Our target is a bacterial bacilliredoxin of the BrxA/BrxB family. The site we are looking at combines a helix near its N terminus, bearing aromatic and methionine side chains, with several loops flanked by positive charges.

Here is the target: MSMSFDQYMKDSIQPMRDDLTSIGFKELRTPEEVEAALPTAKGTSLVVVNSVCGCAAGQCRPGVAEALQHDIKPDHLFTVFAGQEKEATAKAREYFAPYPPSSPSIALMKDGELVHFIERHGVENRSAMEIAAELKDVFDRYCQ

And here is the starting design, a helical minibinder of 72 residues: HRLSDKQIDELYEFLKKYIPDEDMHLLDEFFKLLKKKGTYDPNDPEFQDIAKRMNSPFFLEAMKVLVEMVKQ

Here is the predicted structure of the unmutated complex.
């Protein structure tokens, strides 16, 4: 019975993970993986806080996919999944001060420090293409 | 047909493991409504309103499936 609940959730969520891993994101599933990746990555890292939210599906993930068509892009692509890997997500959020927890959300880090952050309200109030345009401008600024 | 309080509590304890912490107040609101009604109807506008505030049509579908599983 409980195996059935867990298996249903995992199977239902997998396409949402695939949306990011198929375009090069590395999933960070434990707080240890987050700590090994985020503060120590040299250069720029794009970190997507993934979510089952409709705005993640309709706006965040497609907007990120479009932004990554830009000539200038981050050196590293990481993702944590809010509500699925709660400990990894909480660890990642330690690097996103002063922003409160929000999902979906998009962080750009440079040499282990946050330089840009898009909160859930910035995702759900805009189209995928508007999010992509902002991200491309941010990539031009920090990823060169 | 009607969910027992025990079944509703089982669903709650399971689902809170999968809801982002920032949305827990909406899960609490959803489960108060479920206890009040005793049944889950995904077409009920009161349930739809909470799921809309979660921005999670996934949650409405998941609840439909999980309610059937817990009855077994």
């Amino acid at each position: 019975m409980s195996m059935s609940f867990d298996q249903y959730m995992k199977d239902s969520i997998q396409p949402m993970r695939d949306d990011l891993t198929s375009i090069g994101f590395k999933e960070l599933r434990t707080p240890e993986e987050v700590e090994a990746a985020l503060p120590t990555a040299k250069g720029t890292s794009l970190v997507v806080v993934n979510s089952v939210c409709g705005c993640a599906a309709g706006q965040c993930r497609p907007g990120v996919a479009e932004a990554l068509q830009h000539d200038i892009k981050p050196d590293h692509l990481f993702t944590v999944f809010a509500g699925q890997e709660k400990e990894a997500t909480a660890k990642a959020r330690e690097y996103f001060a002063p922003y409160p927890p929000s999902s979906p959300s998009i962080a750009l880090m440079k040499d282990g420090e946050l330089v840009h952050f898009i909160e859930r309200h910035g995702v759900e109030n805009r189209s995928a293409m508007e999010i992509a345009a902002e991200l491309k401008d941010v990539f031009d600024r920090y990823c060169q | 047909h009607r969910l027992s309080d025990k079944q509703i509590d089982e669903l709650y304890e399971f689902l809170k493991k999968y809801i982002p912490d920032e949305d827990m107040h909406l899960l609490d609101e959803f489960f108060k409504l479920l206890k009040k009604k005793g049944t889950y109807d995904p077409n009920d506008p009161e349930f739809q309103d909470i799921a809309k505030r979660m921005n999670s049509p996934f949650f409405l579908e998941a609840m439909k499936v999980l309610v059937e599983m817990v009855k077994q």

Every structure and every effect on binding that I describe comes from computational prediction, with nothing measured. Each trial puts a mutation into the best design so far, which I'll call the template.

## Trial 1: N55G

The N55G variant is predicted to bind more strongly than the start, and becomes the template. In a binder loop, Asn55 lies against the target's Cys53 and Cys55 and makes a backbone-to-backbone hydrogen bond with its Gly54. Glycine gives up the cysteine contacts but keeps that bond. My inference is that its flexibility lets the loop settle more comfortably.

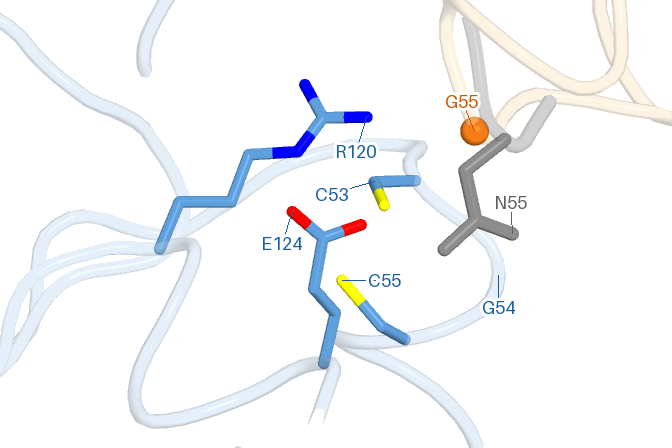
N55G beside target Cys53, Gly54 and Cys55, with the old side chain in gray, the new residue in orange and the target's residues in blue. Dashes in these pictures mark polar contacts in a single prediction; the description keeps to bonds found in a majority of the models.

## Trial 2: E22S

The predicted affinity of E22S, set against the template, comes out far behind. Glu22, in the binder's second helix, forms a salt bridge with target Arg93, rests against Pro101 and Ser102, and hydrogen-bonds to the backbone and side chain of Ser103. Serine, short and uncharged, holds on to none of this.

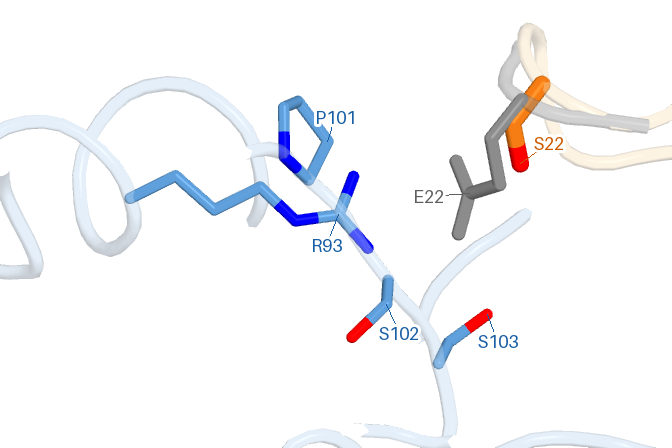
E22S with target Arg93, Pro101, Ser102 and Ser103.

## Trial 3: E22Q

Taken on its own, E22Q appears to disfavor binding strongly in the prediction. Glutamine has about the reach of glutamate, yet it only grazes target Arg93 and the Ser103 loop. Length is apparently not enough, and the negative charge probably holds this network together.

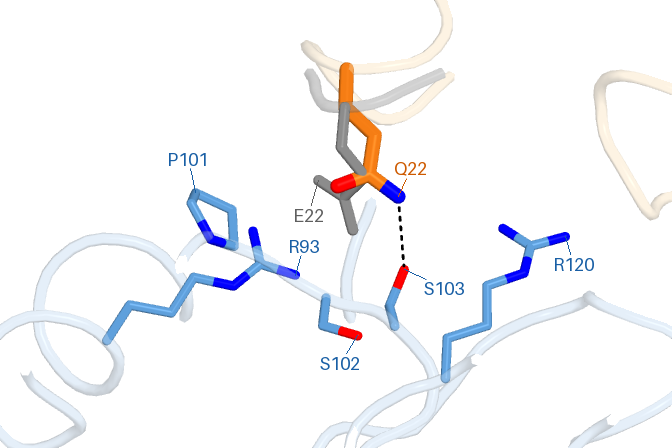
E22Q with target Arg93, Ser103 and Arg120.

## Trial 4: D23L

I'd call D23L a predicted loser for binding the target. Next door in the binder's second helix, Asp23 pairs with target Arg120. Leucine hardly meets that arginine, so we seem to trade a salt bridge for a greasy side chain with little to do.

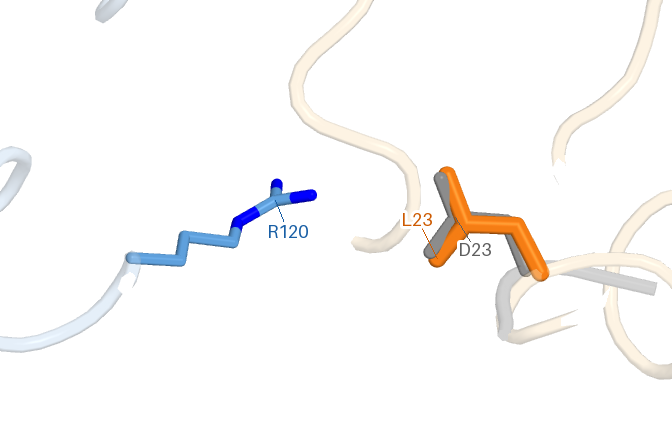
D23L with target Arg120.

## Trial 5: G55A

The G55A variant is expected to bind less strongly than the template. Alanine keeps the binder loop's backbone bond to target Gly54 and adds contact with Cys53. Both asparagine and alanine touch that cysteine and both trail glycine, which suggests that backbone freedom or a close approach matters more here than extra contact.

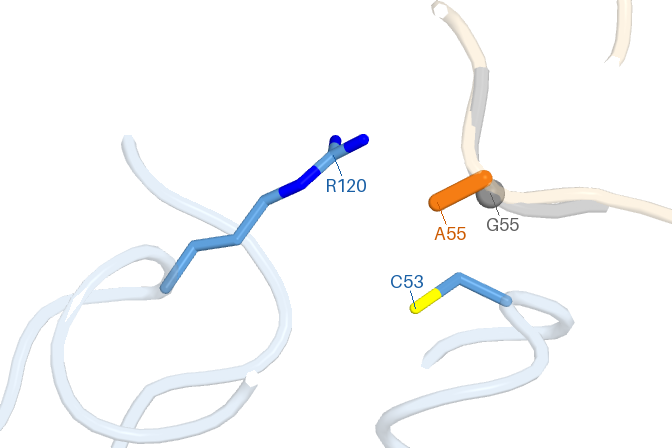
G55A with target Cys53 and Arg120.

## Trial 6: P20H

Set against the template, the computed affinity of P20H falls far behind. Pro20, in the loop after the binder's first helix, sits against target Ala82 and Gly83. Histidine still touches Ala82, and hydrogen-bonds to its backbone and to target Ser51 and Ser103. Those gains don't explain the result; perhaps losing proline's rigid, compact shape outweighs them.

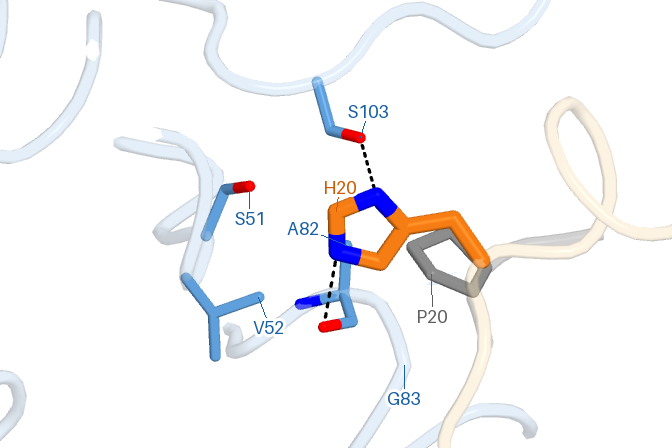
P20H with target Ser51, Ala82, Gly83 and Ser103.

## Trial 7: F58D

By itself, F58D is predicted to disfavor binding heavily. Phe58, in the binder's fourth helix, covers a largely nonpolar patch made of target Met9, Ser12, Met16 and Val52. Aspartate finds no lasting contact there, presumably because a small charged group prefers water to such a surface.

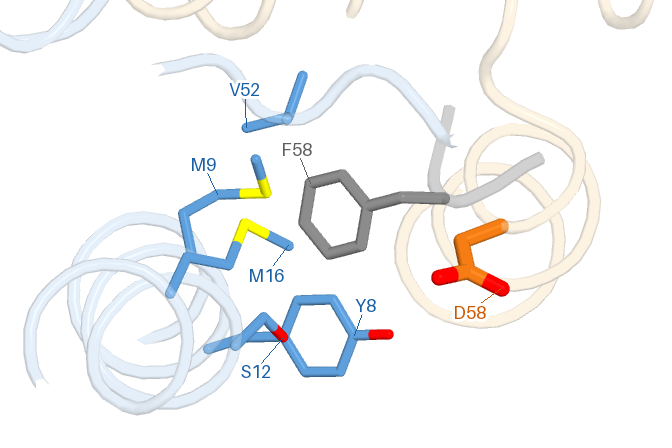
F58D with target Met9, Ser12, Met16 and Val52.

## Trial 8: L66W

On the prediction, I'd count L66W a loser for binding. Leu66, also in the binder's fourth helix, leans on target Phe5, and so does tryptophan. Elsewhere, binder Lys17 loses its salt bridge to target Asp6. The larger ring may disturb the surrounding fit without finding a new partner.

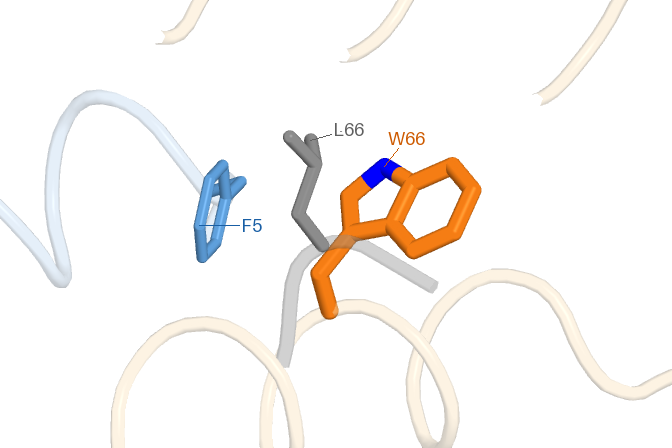
L66W with target Phe5.

## Trial 9: F14Q

The F14Q variant is modelled as binding more strongly, so it joins N55G in the template. Phe14, in the binder's first helix, only brushes target Phe5, whereas glutamine settles against it. A flexible side chain may fit this spot better than a rigid ring, even opposite an aromatic partner.

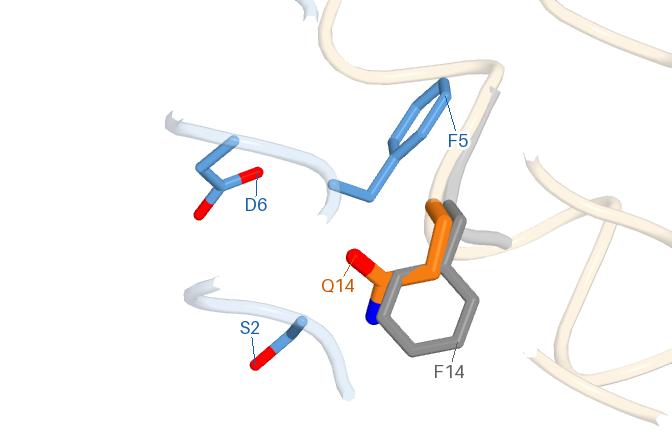
F14Q with target Ser2, Phe5 and Asp6.

## Trial 10: Y18V

The predicted affinity of Y18V comes out behind that of our new template. From the binder's first helix, Tyr18 touches target Phe5, Asp6 and Met9, and hydrogen-bonds to Asp6. Valine retains only Met9, so the likely cost is the loss of both the ring's reach and its hydroxyl.

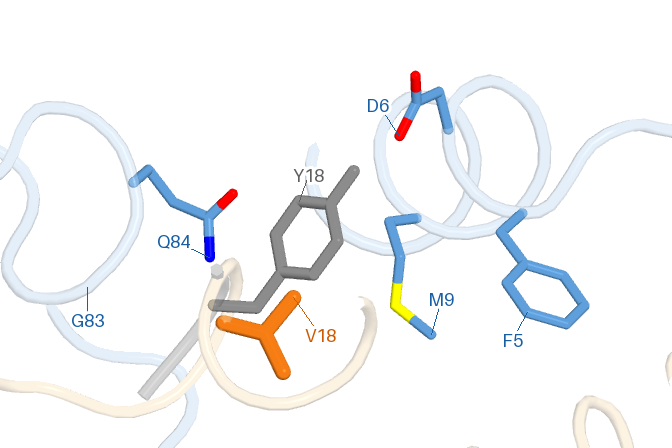
Y18V with target Phe5, Asp6 and Met9.

## Trial 11: F58M

Taken alone, F58M appears binding-neutral in the model, and the template keeps Phe58. That ring now contacts target Met9, Ser12 and Val52; methionine reaches the same residues and Ile13 too. Compare this with aspartate: the patch seems to need hydrophobic bulk, which need not be aromatic.

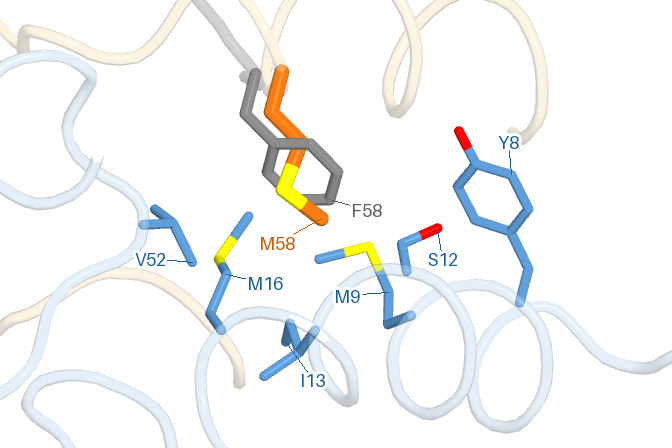
F58M with target Met9, Ser12, Ile13 and Val52.

## Trial 12: V65K

I'd call V65K about neutral for predicted binding, and it isn't carried forward. In the binder's fourth helix, valine and lysine both lie against target Tyr8. Lysine's hydrocarbon stem can plausibly stand in for valine while its charge stays in water.

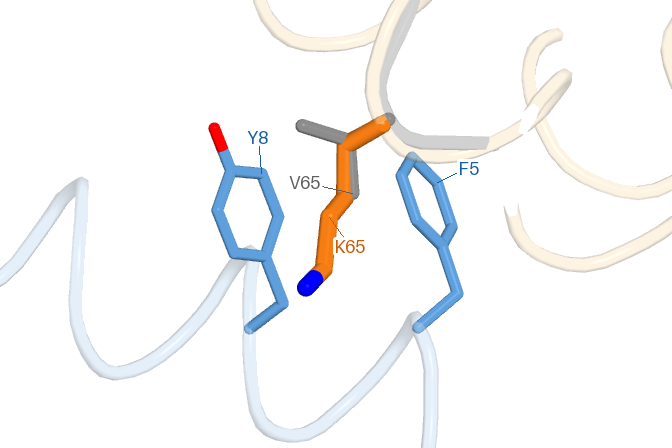
V65K with target Phe5 and Tyr8.

## Trial 13: Y18S

The Y18S variant is predicted to bind less strongly. Serine loses the tyrosine's hold on target Phe5 and Asp6, and merely skims Met9, Gly83 and Gln84. Together with valine, this suggests that neither a small nonpolar group nor a hydroxyl on a short stalk can replace tyrosine.

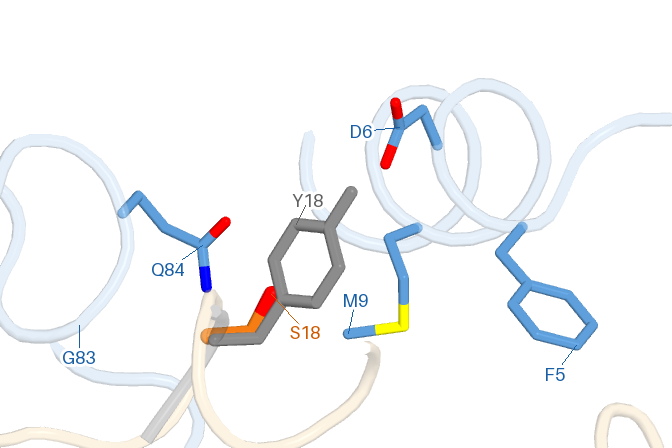
Y18S with target Phe5, Asp6, Met9, Gly83 and Gln84.

## Trial 14: A62I

In computed affinity, A62I trails the template. Ala62, in the binder's fourth helix, touches target Phe5. Isoleucine reaches target Met9 as well, but binder Phe58 loses its own contact with that methionine. I read this as crowding, with the bigger residue displacing a useful neighbor.

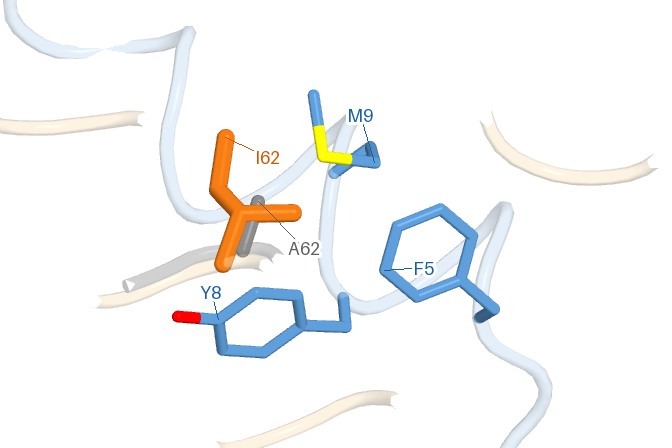
A62I with target Phe5, Tyr8 and Met9.

## Trial 15: P20V

On its own, P20V appears to weaken modelled binding. Valine in this binder loop keeps the contact with target Ala82 but loses Gly83, as histidine does. Both replacements fit the idea that proline shapes the loop to lie along this stretch of the target.

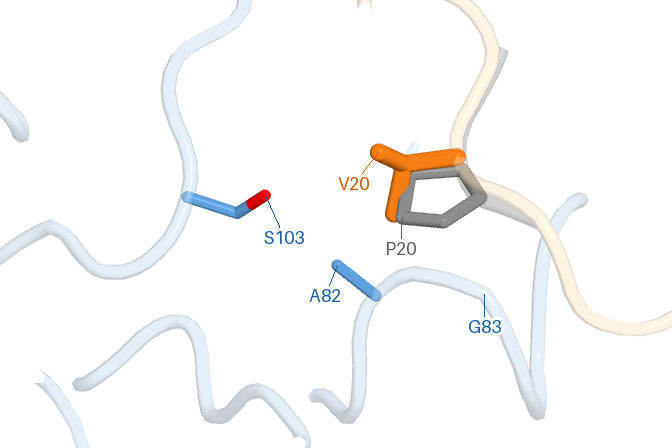
P20V with target Ala82, Gly83 and Ser103.

## Trial 16: L15M

I'd call L15M a predicted winner for binding the target, and it enters the template. Leucine and methionine both reach from the binder's first helix to target Phe5, so the contacts alone don't explain the gain. Possibly the unbranched chain adapts better to the ring.

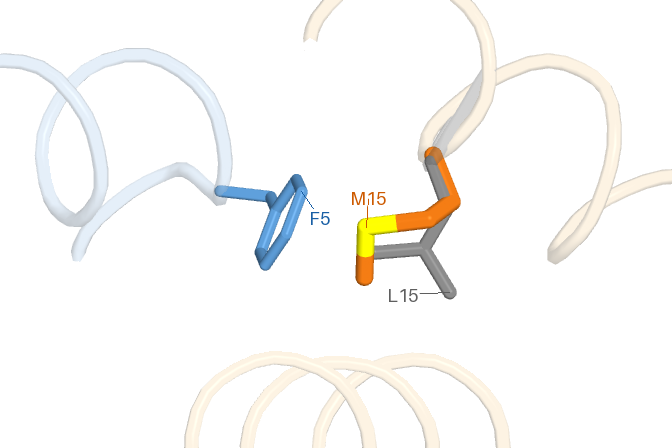
L15M with target Phe5.

## Trial 17: E22D

The E22D variant is expected to bind less strongly than the updated template. Aspartate preserves the salt bridge to target Arg93 but loses the contacts with Pro101, Ser102 and Ser103. Glutamine offers the length and aspartate the charge, and this position seems to need both.

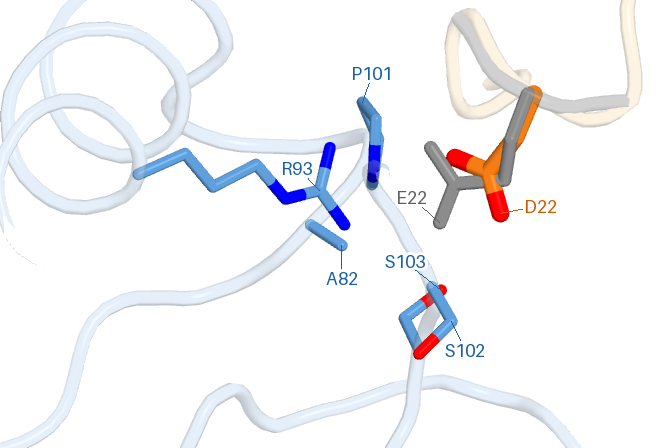
E22D with target Arg93, Pro101, Ser102 and Ser103.

## Trial 18: D21G

The predicted affinity of D21G comes out about even with the template, which stays as it is. Asp21, in the binder's second helix, forms a salt bridge with target Lys86 in the starting design, but by now scarcely reaches it. Glycine makes no stable contact, and there is probably little to lose.

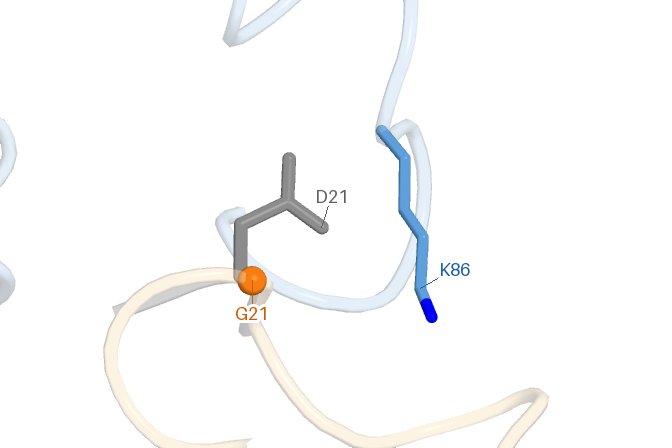
D21G with target Lys86.

## What this target wants

The best design overall carries N55G, F14Q and L15M, and is predicted to bind far better than the start, with a confidently modelled interface.

Here is its sequence: HRLSDKQIDELYEQMKKYIPDEDMHLLDEFFKLLKKKGTYDPNDPEFQDIAKRMGSPFFLEAMKVLVEMVKQ

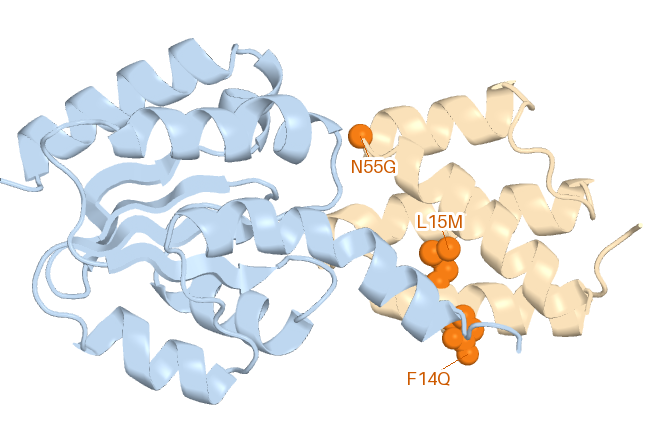
The whole final complex, with the target in pale blue, the binder in pale orange and the side chains that differ from the start as orange spheres.

So what do the predictions favor? Around the target's Phe5, they favor a close fit without excess bulk: flexible Gln14 and Met15 on the binder's first helix, and Ala62 and Leu66 on its fourth, where the larger residues tried do worse. Binder Tyr18 supplies a ring and a hydrogen bond to target Asp6. Position 58 needs a sizeable hydrophobic side chain, phenylalanine or methionine, over target Met9 and Val52.

On the polar side, they favor binder Glu22, with the charge for target Arg93 and the reach for Ser103. They also prefer aspartate to leucine at binder position 23, although its pairing with target Arg120 is not a steady feature of the final model. In the binder's loops, they favor proline at 20 and glycine at 55, while positions 21 and 65 tolerate the changes tried.

The things to avoid, on these predictions, are shortening or neutralizing Glu22, shrinking Tyr18, putting aspartate on the hydrophobic patch, and giving up the loop proline or glycine for a side chain that merely offers more contacts.